# Fitting a minibinder to a HugZ family protein

The target is a bacterial HugZ family protein, or possibly one domain of it. Its binding site is a largely hydrophobic surface where strands meet helices, bordered by polar side chains.

Target sequence: MENTVAKTDTGDDFSSVQSQLAGLLSSRQSLVFSTCDAQGLSELGVAPFVYDEGDFAVLLSNLAPHTQHLLHSPHIQVMLLEDEAETRQPYARVRMSVSCAAQRLARSEARSDAVFELMQARFGSIVPLLRDLDDFHVFILTPKYGRFIAGFGKAYRLEGVSVVEHLRG

Starting 77-residue minibinder: SDDEDEELYAALASLRRRLKPAMKKQFRERGGVTKRELSAFLAFVTQVVDVPMFYELMLNAVTDEDDGLEPFLREDD

Computed backbone of the complex, before any changes:
Amino acid sequence: MENTVAKTDTGDDFSSVQSQLAGLLSSRQSLVFSTCDAQGLSELGVAPFVYDEGDFAVLLSNLAPHTQHLLHSPHIQVMLLEDEAETRQPYARVRMSVSCAAQRLARSEARSDAVFELMQARFGSIVPLLRDLDDFHVFILTPKYGRFIAGFGKAYRLEGVSVVEHLRG
Amino acid sequence: SDDEDEELYAALASLRRRLKPAMKKQFRERGGVTKRELSAFLAFVTQVVDVPMFYELMLNAVTDEDDGLEPFLREDD
């Protein structure tokens, strides 16, 4: 992860906070997500993921309701959060939430191969087994806007996964 | 609806029918699988499918008396 806004117009240096966000990204193996059906009703899910070139990538089945939601509306909210056991104050739990655009990859795309390789390295030999079935598809989730909570009084606005502003409240 | 439920069940059963022999093939090629590894496989695939009924379908397939996965189990390290 790169700190693309190490200094802002206010002179803030976000490199330390950006490193905390990188730590959260590297330490999680699954993400929480929300999709919406055509009626605007939300559904939450949990998915194993890899982080690749600024995007989240997940493997989804067409049989899951959330996959059908994404085919109608390619918007997905993603959250990563630290374990409760590591949280000293419930309202200051370290977490990131980002609005993402979702894109289903065709299997012929080179990026699909790269994602399967990353997933195999992370999750083991079940991945190539599922790769050989045509029931499962890679979705790229591209972060657009979000928030990062790094602790009490430490809320930040994200563009992509880059920290760009300390939110005072 | 009843028709949508039956269609979903049929699709999940079809997936299970293709997934189980693929699992057997891989487990055979690697000389078996530990209980922990099998549990991780089931947890991963049922999470990716994310339909609650599918976990039960896979569990039943794994424990099937005649065509299950117990012959492929080996001791944990």
């Amino acid at each position: 992860m790169e700190n693309t806004v190490a200094k802002t117009d206010t002179g803030d240096d976000f490199s330390s906070v950006q490193s905390q966000l990188a730590g959260l990204l590297s330490s999680r193996q699954s993400l929480v997500f929300s999709t919406c059906d055509a009626q605007g009703l939300s559904e939450l899910g949990v998915a194993p993921f890899v982080y690749d070139e600024g995007d989240f990538a997940v493997l989804l089945s067409n049989l899951a309701p959330h996959t059908q939601h994404l085919l109608h509306s390619p918007h997905i909210q993603v959250m990563l959060l630290e374990d409760e056991a590591e949280t000293r104050q419930p309202y200051a739990r370290v977490r990131m939430s980002v609005s993402c655009a979702a894109q289903r990859l065709a299997r012929s795309e080179a990026r699909s191969d790269a994602v399967f390789e990353l997933m195999q390295a992370r999750f083991g030999s079940i991945v190539p087994l599922l790769r050989d079935l045509d029931d499962f598809h890679v979705f790229i989730l591209t972060p657009k806007y979000g928030r990062f909570i790094a602790g009490f009084g430490k809320a930040y606005r994200l563009e992509g996964v880059s920290v760009v502003e300390h939110l005072r409240g | 609806s009843d028709d949508e439920d039956e269609e979903l069940y049929a699709a999940l059963a079809s997936l299970r029918r293709r997934l189980k022999p693929a699992m057997k093939k891989q487990f055979r090629e690697r000389g078996g699988v530990t209980k922990r590894e099998l549990s991780a496989f089931l947890a991963f695939v049922t999470q990716v499918v994310d339909v609650p009924m599918f976990y039960e379908l896979m569990l039943n397939a794994v424990t099937d008396e005649d065509d299950g996965l117990e012959p492929f189990l080996r001791e944990d390290d």

Every structure and binding outcome here comes from computation rather than experiment.

The binder's second helix covers the middle of the site, setting Phe44 among target Pro48, Phe123, Ile126, Val127 and Leu130. Its first helix runs from target Leu63 past Asp135 to Ser125. Each design is made from, and compared with, the best so far, which we call the parent.

## V49A

For V49A, predicted affinity is much lower than the parent's. Binder Val49 rests against target Phe136, and with alanine no reliable complex emerges. The lost methyl groups probably provide important cover for that ring.

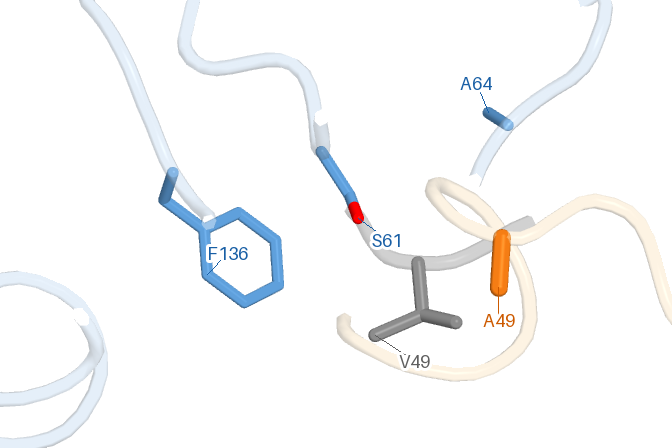
V49A near target Ser61 and Phe136, with the old side chain gray, the new one orange and target residues blue. These views use one predicted model apiece and draw its polar contacts as dashes; the text follows the consensus of the predictions, so the two can differ.

## F44Y + V48A + V51L

With these substitutions, modelled affinity falls sharply. Tyrosine brings a hydroxyl to the hydrophobic surroundings of binder Phe44, alanine shortens a side chain touching the target's strands, and leucine enlarges one beside target Leu63. The binder has no convincing placement, and we cannot separate their effects.

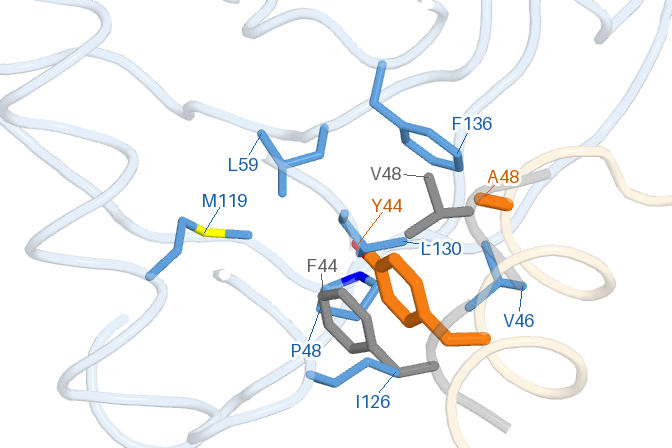
F44Y and V48A with target Pro48, Leu59, Ile126 and Phe136.

## A13V + A40S + V48A

This design is predicted to bind more strongly and becomes the parent. Binder Val48 touched target Leu59, Leu60 and Phe136; Ala48 keeps the Phe136 contact and makes a backbone-to-backbone hydrogen bond with target Ser61. A smaller side chain may let the main chains approach.

Elsewhere, binder Leu19, Val45 and Val49 gain contacts with target Leu133, Phe136 and Ser61, respectively, while binder Gln47 releases target Val46. Binder positions 13 and 40 make no persistent contact, so V48A is a plausible cause, though it is not isolated.

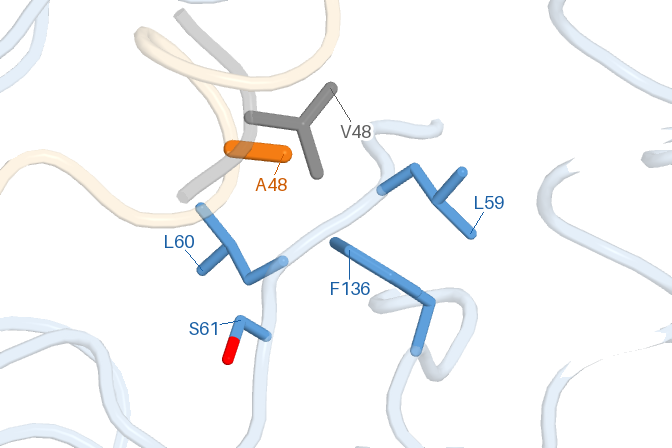
V48A beside target Leu59, Leu60, Ser61 and Phe136.

## F44L + V45D + Q47H

Consider F44L + V45D + Q47H, which badly hurts predicted binding and leaves the complex undefined. Binder Val45 lies against target Leu130 and Phe136, where burying an aspartate should be costly. The design also removes the central aromatic ring and puts histidine beside target Pro48, so the blame may be shared.

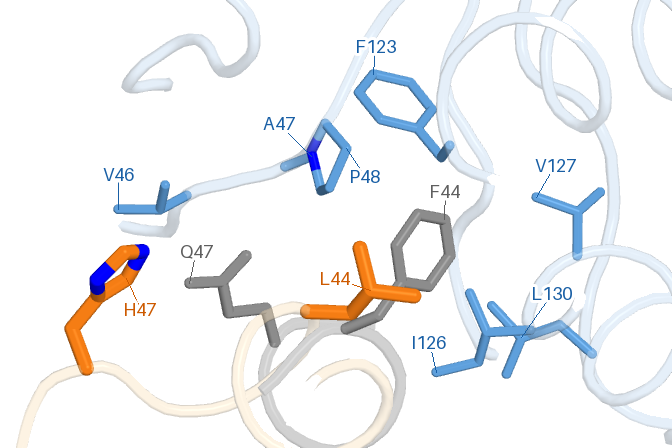
F44L and Q47H with target Val46, Pro48 and Phe123.

## L19D + F44A + A48E

Computed affinity for this design is far below the parent's, with no dependable binding geometry. Carboxylates replace binder side chains that touched target Leu133 and Phe136, while Ala44 gives up the central ring. Each substitution could plausibly weaken a hydrophobic interface.

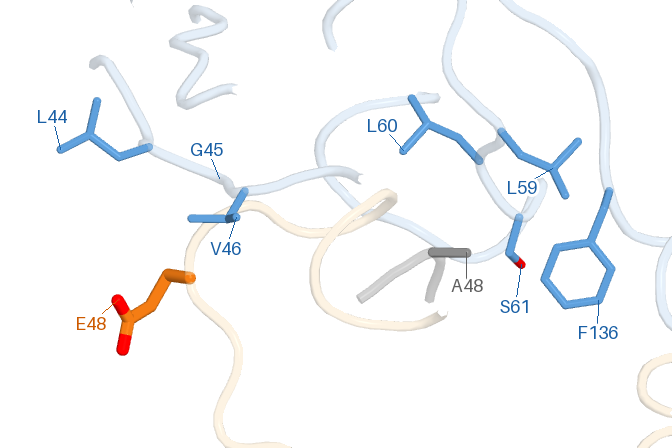
A48E laid onto the parent's pose, near target Leu60, Ser61 and Phe136.

## A22K

With A22K alone, predicted affinity falls. Binder Ala22 touched target Leu129, whereas lysine lies against target Asp132 and Leu133. No salt bridge appears despite the opposite charges, so in this parent the new contacts may not repay the lost one.

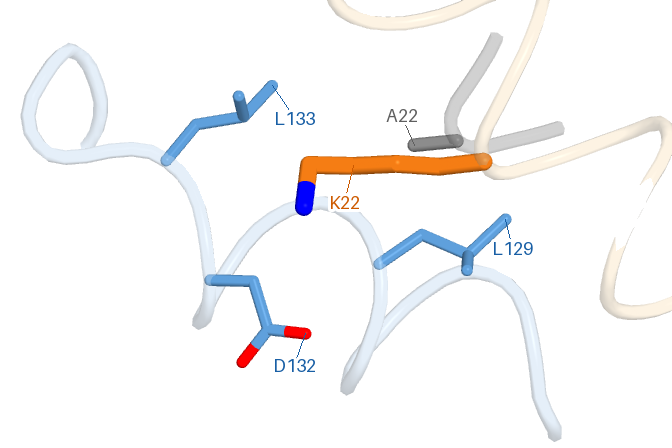
A22K near target Leu129, Asp132 and Leu133.

## L12F + R30D + F44R

This design is expected to bind much less strongly, and its placement is uncertain. Arginine puts a charge where binder Phe44 sat among nonpolar side chains, a likely liability. The binder also loses Arg30, which hydrogen-bonded to target Ser125, and gains bulk beside target Leu63.

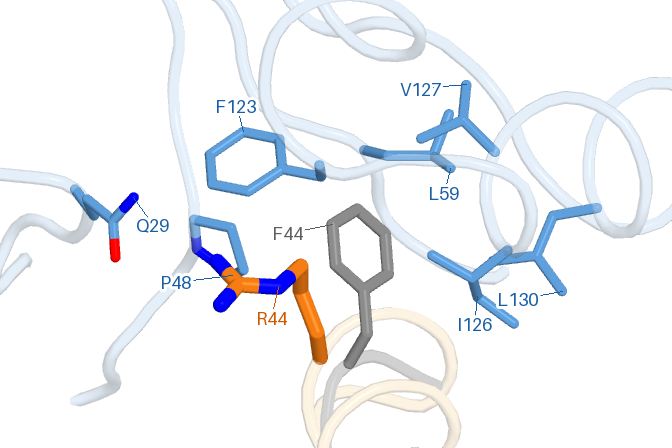
F44R laid onto the parent's pose, among target Pro48, Phe123 and Leu130.

## L15V

Take L15V, which greatly weakens modelled binding. Binder Val15 still touches target Asp135 and Phe136, as leucine did. Binder Phe44 gains target Leu59, while binder Ala22 loses target Leu129. These shifts hardly explain so large a drop; valine's shorter reach and lower helix propensity may contribute.

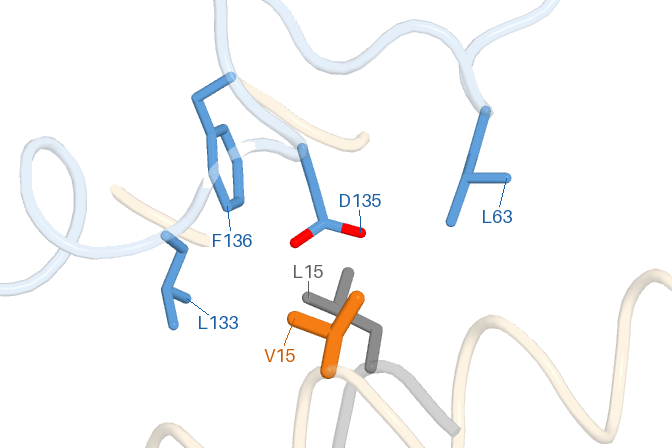
L15V beside target Leu133, Asp135 and Phe136.

## A11I + L12V + F41L

Predicted affinity is much lower for this combination, and no clear complex forms. Binder positions 11 and 12 both meet target Leu63, and adjacent β-branched residues may strain their helix. F41L also removes a ring lying across target Ser125, Ile126 and Leu129, with unknown individual effect.

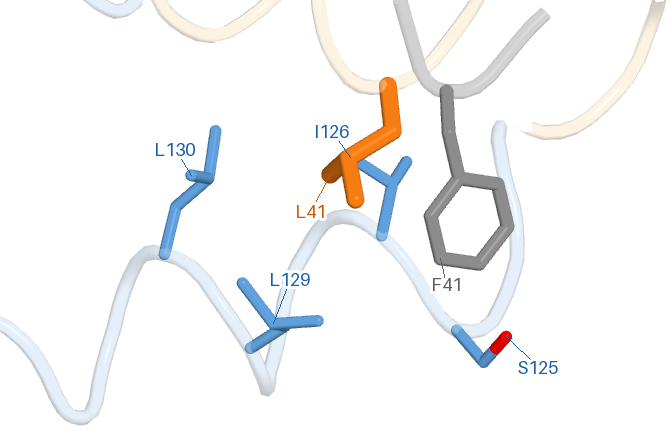
F41L laid onto the parent's pose, near target Ser125, Ile126 and Leu129.

## L15V + F41L + D50E

With this set, computed affinity drops steeply and the binder's position is unresolved. L15V is already damaging alone, so we learn little about leucine at binder position 41, or about lengthening Asp50, the binder's hydrogen-bond partner for target His66.

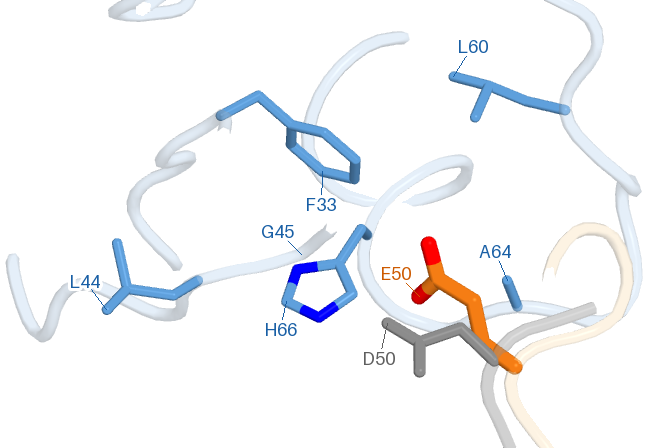
D50E near target Leu60, Ala64 and His66.

## F41N

The F41N design is predicted to bind more strongly and becomes the parent. Binder Phe41 lay across target Ser125, Ile126 and Leu129. Asparagine keeps the Ile126 contact and hydrogen-bonds to Ser125, suggesting that a small amide suits this polar rim.

Binder Glu37 also gains a hydrogen bond to target Ser125, and binder Phe44 reaches target Leu59. Together these apparently outweigh loosened packing at binder Leu19, Ala22 and Val49.

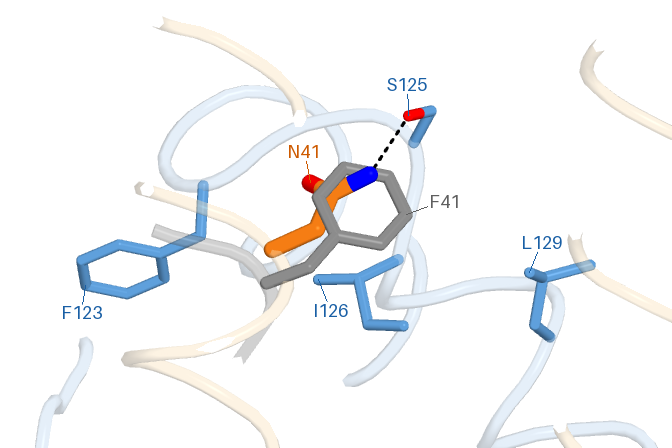
F41N beside target Ser125, Ile126 and Leu129.

## L19V + M23Q + V51I

Turning to L19V + M23Q + V51I, predicted binding suffers greatly and no trustworthy pose remains. Binder Leu19 and Val51 only graze the target in the parent, while Met23 rests on target Leu129. Polar glutamine may cover that leucine poorly, but the contacts give no firm explanation.

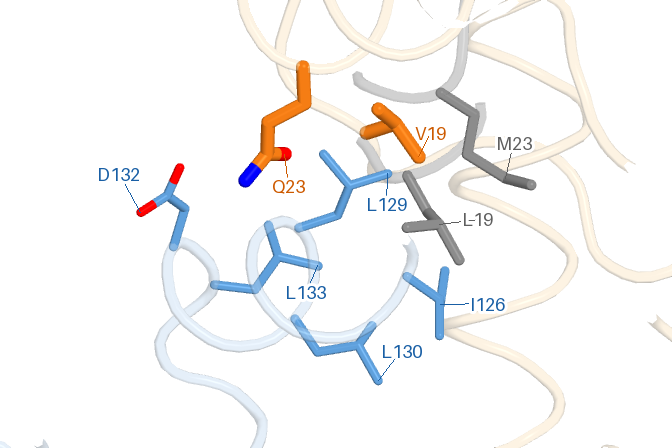
M23Q and L19V laid onto the parent's pose, near target Leu129, Leu130 and Leu133.

## R18S + E37D + V45T

This design's modelled affinity is far lower, without a settled complex. The binder gives up its salt bridge to target Asp135, shortens an acid that reached target Ser125, and introduces a hydroxyl beside target Leu130 and Phe136. Any of these could matter.

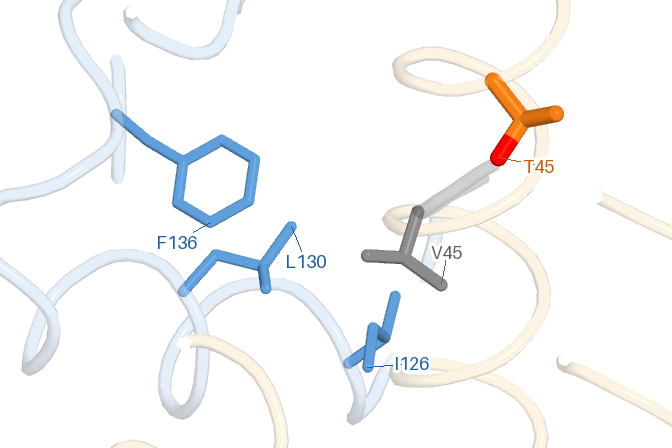
V45T laid onto the parent's pose, near target Leu130 and Phe136.

## L15F + N41D + Q47L

With these substitutions, expected affinity falls a long way. Binder Phe15 adds contact with target Leu133, and binder Leu47 with target Val46. However, binder Asp41 lacks asparagine's hydrogen bond to target Ser125, and binder Glu37 loses its own, perhaps because the neighbouring acids repel. Binder Ala11 also leaves target Leu63. The added packing does not appear to compensate.

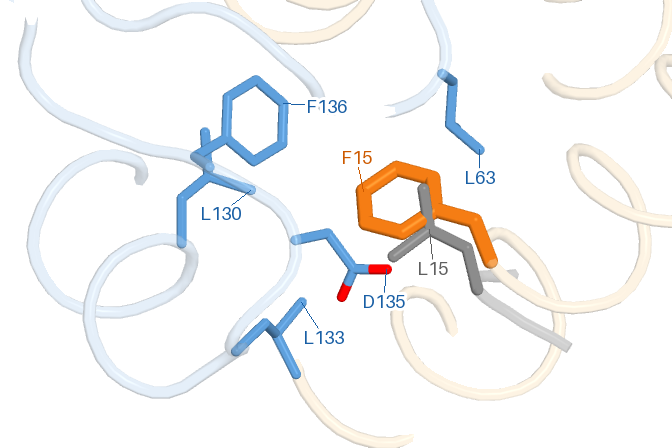
L15F among target Leu63, Leu133, Asp135 and Phe136.

## L12A + E37M + Q47K

This design is predicted to bind far less strongly and cannot be placed reliably. Alanine offers target Leu63 less surface, methionine cannot reproduce glutamate's hydrogen bond to target Ser125, and lysine brings charge beside target Pro48. Their separate costs are unknown.

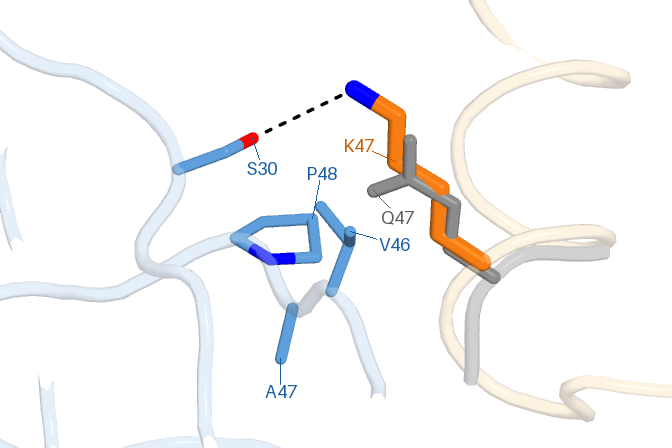
Q47K near target Val46, Ala47 and Pro48.

## M23F + E37Q + N41S

Now take M23F + E37Q + N41S, which severely hurts computed binding and yields no credible arrangement. Binder Glu37 and Asn41 both hydrogen-bond to target Ser125, and their replacements, though polar, may miss that geometry. Phenylalanine may also fit target Leu129 less readily than flexible methionine.

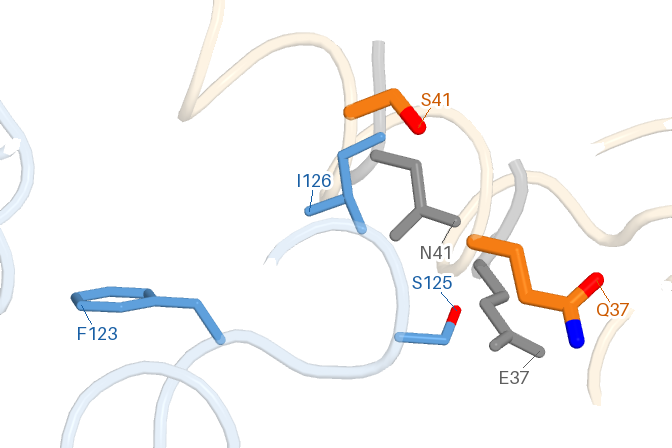
N41S and E37Q laid onto the parent's pose, near target Ser125 and Ile126.

## F44W + V49A + D50E

Predicted affinity here is much lower than the parent's, and the pose is indeterminate. V49A, costly alone in the starting design, again trims the side chain facing target Phe136. Tryptophan may crowd the central pocket, and glutamate may overshoot target His66.

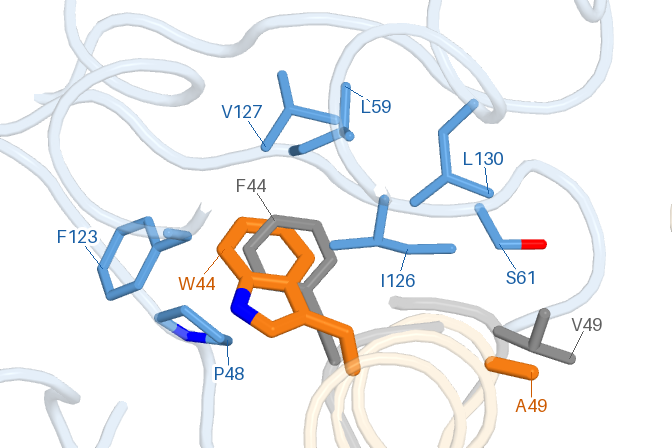
F44W and V49A with target Pro48, Phe123, Leu130 and Phe136.

## A22K + S39D + Q47A

With these substitutions, predicted affinity rises, and all are kept. Where binder Ala22 only brushed target Leu129, lysine lies against Leu129 and Leu133, presumably using its methylene chain. Binder Ala47 retains glutamine's contact with target Pro48, binder Leu19 regains target Leu133, and position 39 still makes no lasting contact. A22K alone was unfavorable in an earlier parent, so its value may depend on context, or its companions may supply the gain.

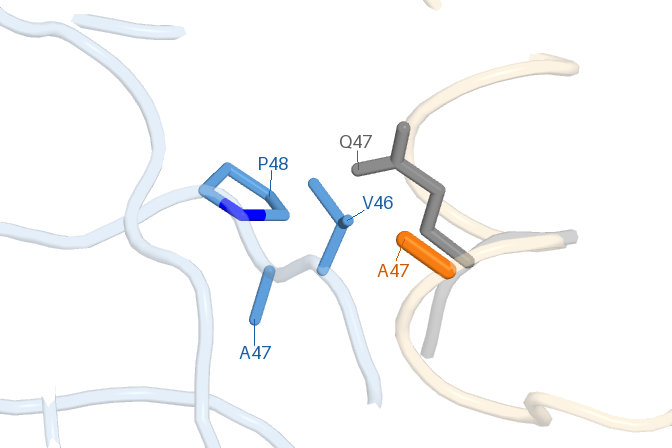
Q47A beside target Val46, Ala47 and Pro48.

## What this target wants from a binder

The best design carries A13V + A22K + S39D + A40S + F41N + Q47A + V48A. It is predicted to bind far better than the start, with a confidently modelled interface.

Final sequence: SDDEDEELYAALVSLRRRLKPKMKKQFRERGGVTKRELDSNLAFVTAAVDVPMFYELMLNAVTDEDDGLEPFLREDD

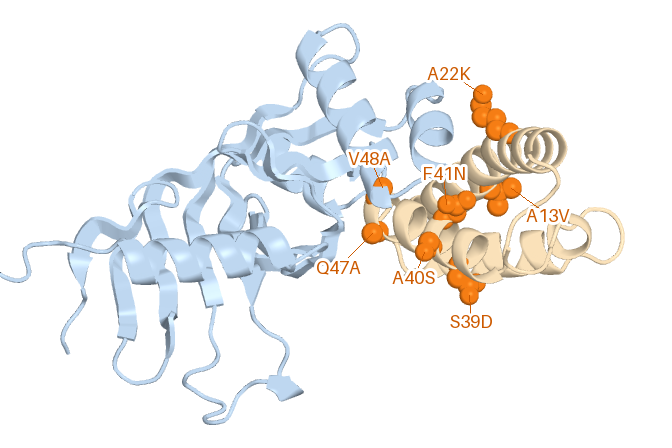
The final complex, with the target pale blue, the binder pale orange and side chains that differ from the start as orange spheres.

The predictions favor a hydrophobic centre: binder Phe44 in the pocket around target Phe123, binder Val45 on target Leu130, and binder Leu15 and Val49 on target Phe136. Single substitutions support Leu15 and Val49; Phe44 is only ever replaced alongside other changes, always unfavorably. Alanine suffices at binder positions 47 and 48, with the latter's backbone bonding to target Ser61.

At the rim, they favor matched polar partners: binder Gln26, Arg30 and Asn41 for target Ser125, binder Arg18 for target Asp135, and binder Asp50 for target His66. Of these, Asn41 has the most direct support. The first helix also supplies nonpolar cover for target Leu63, Leu129 and Leu133.

They disfavor trimming binder Leu15 or Val49 and, on the less direct evidence of combined substitutions, replacing Phe44 or placing charge at binder positions 19, 44, 45 and 48.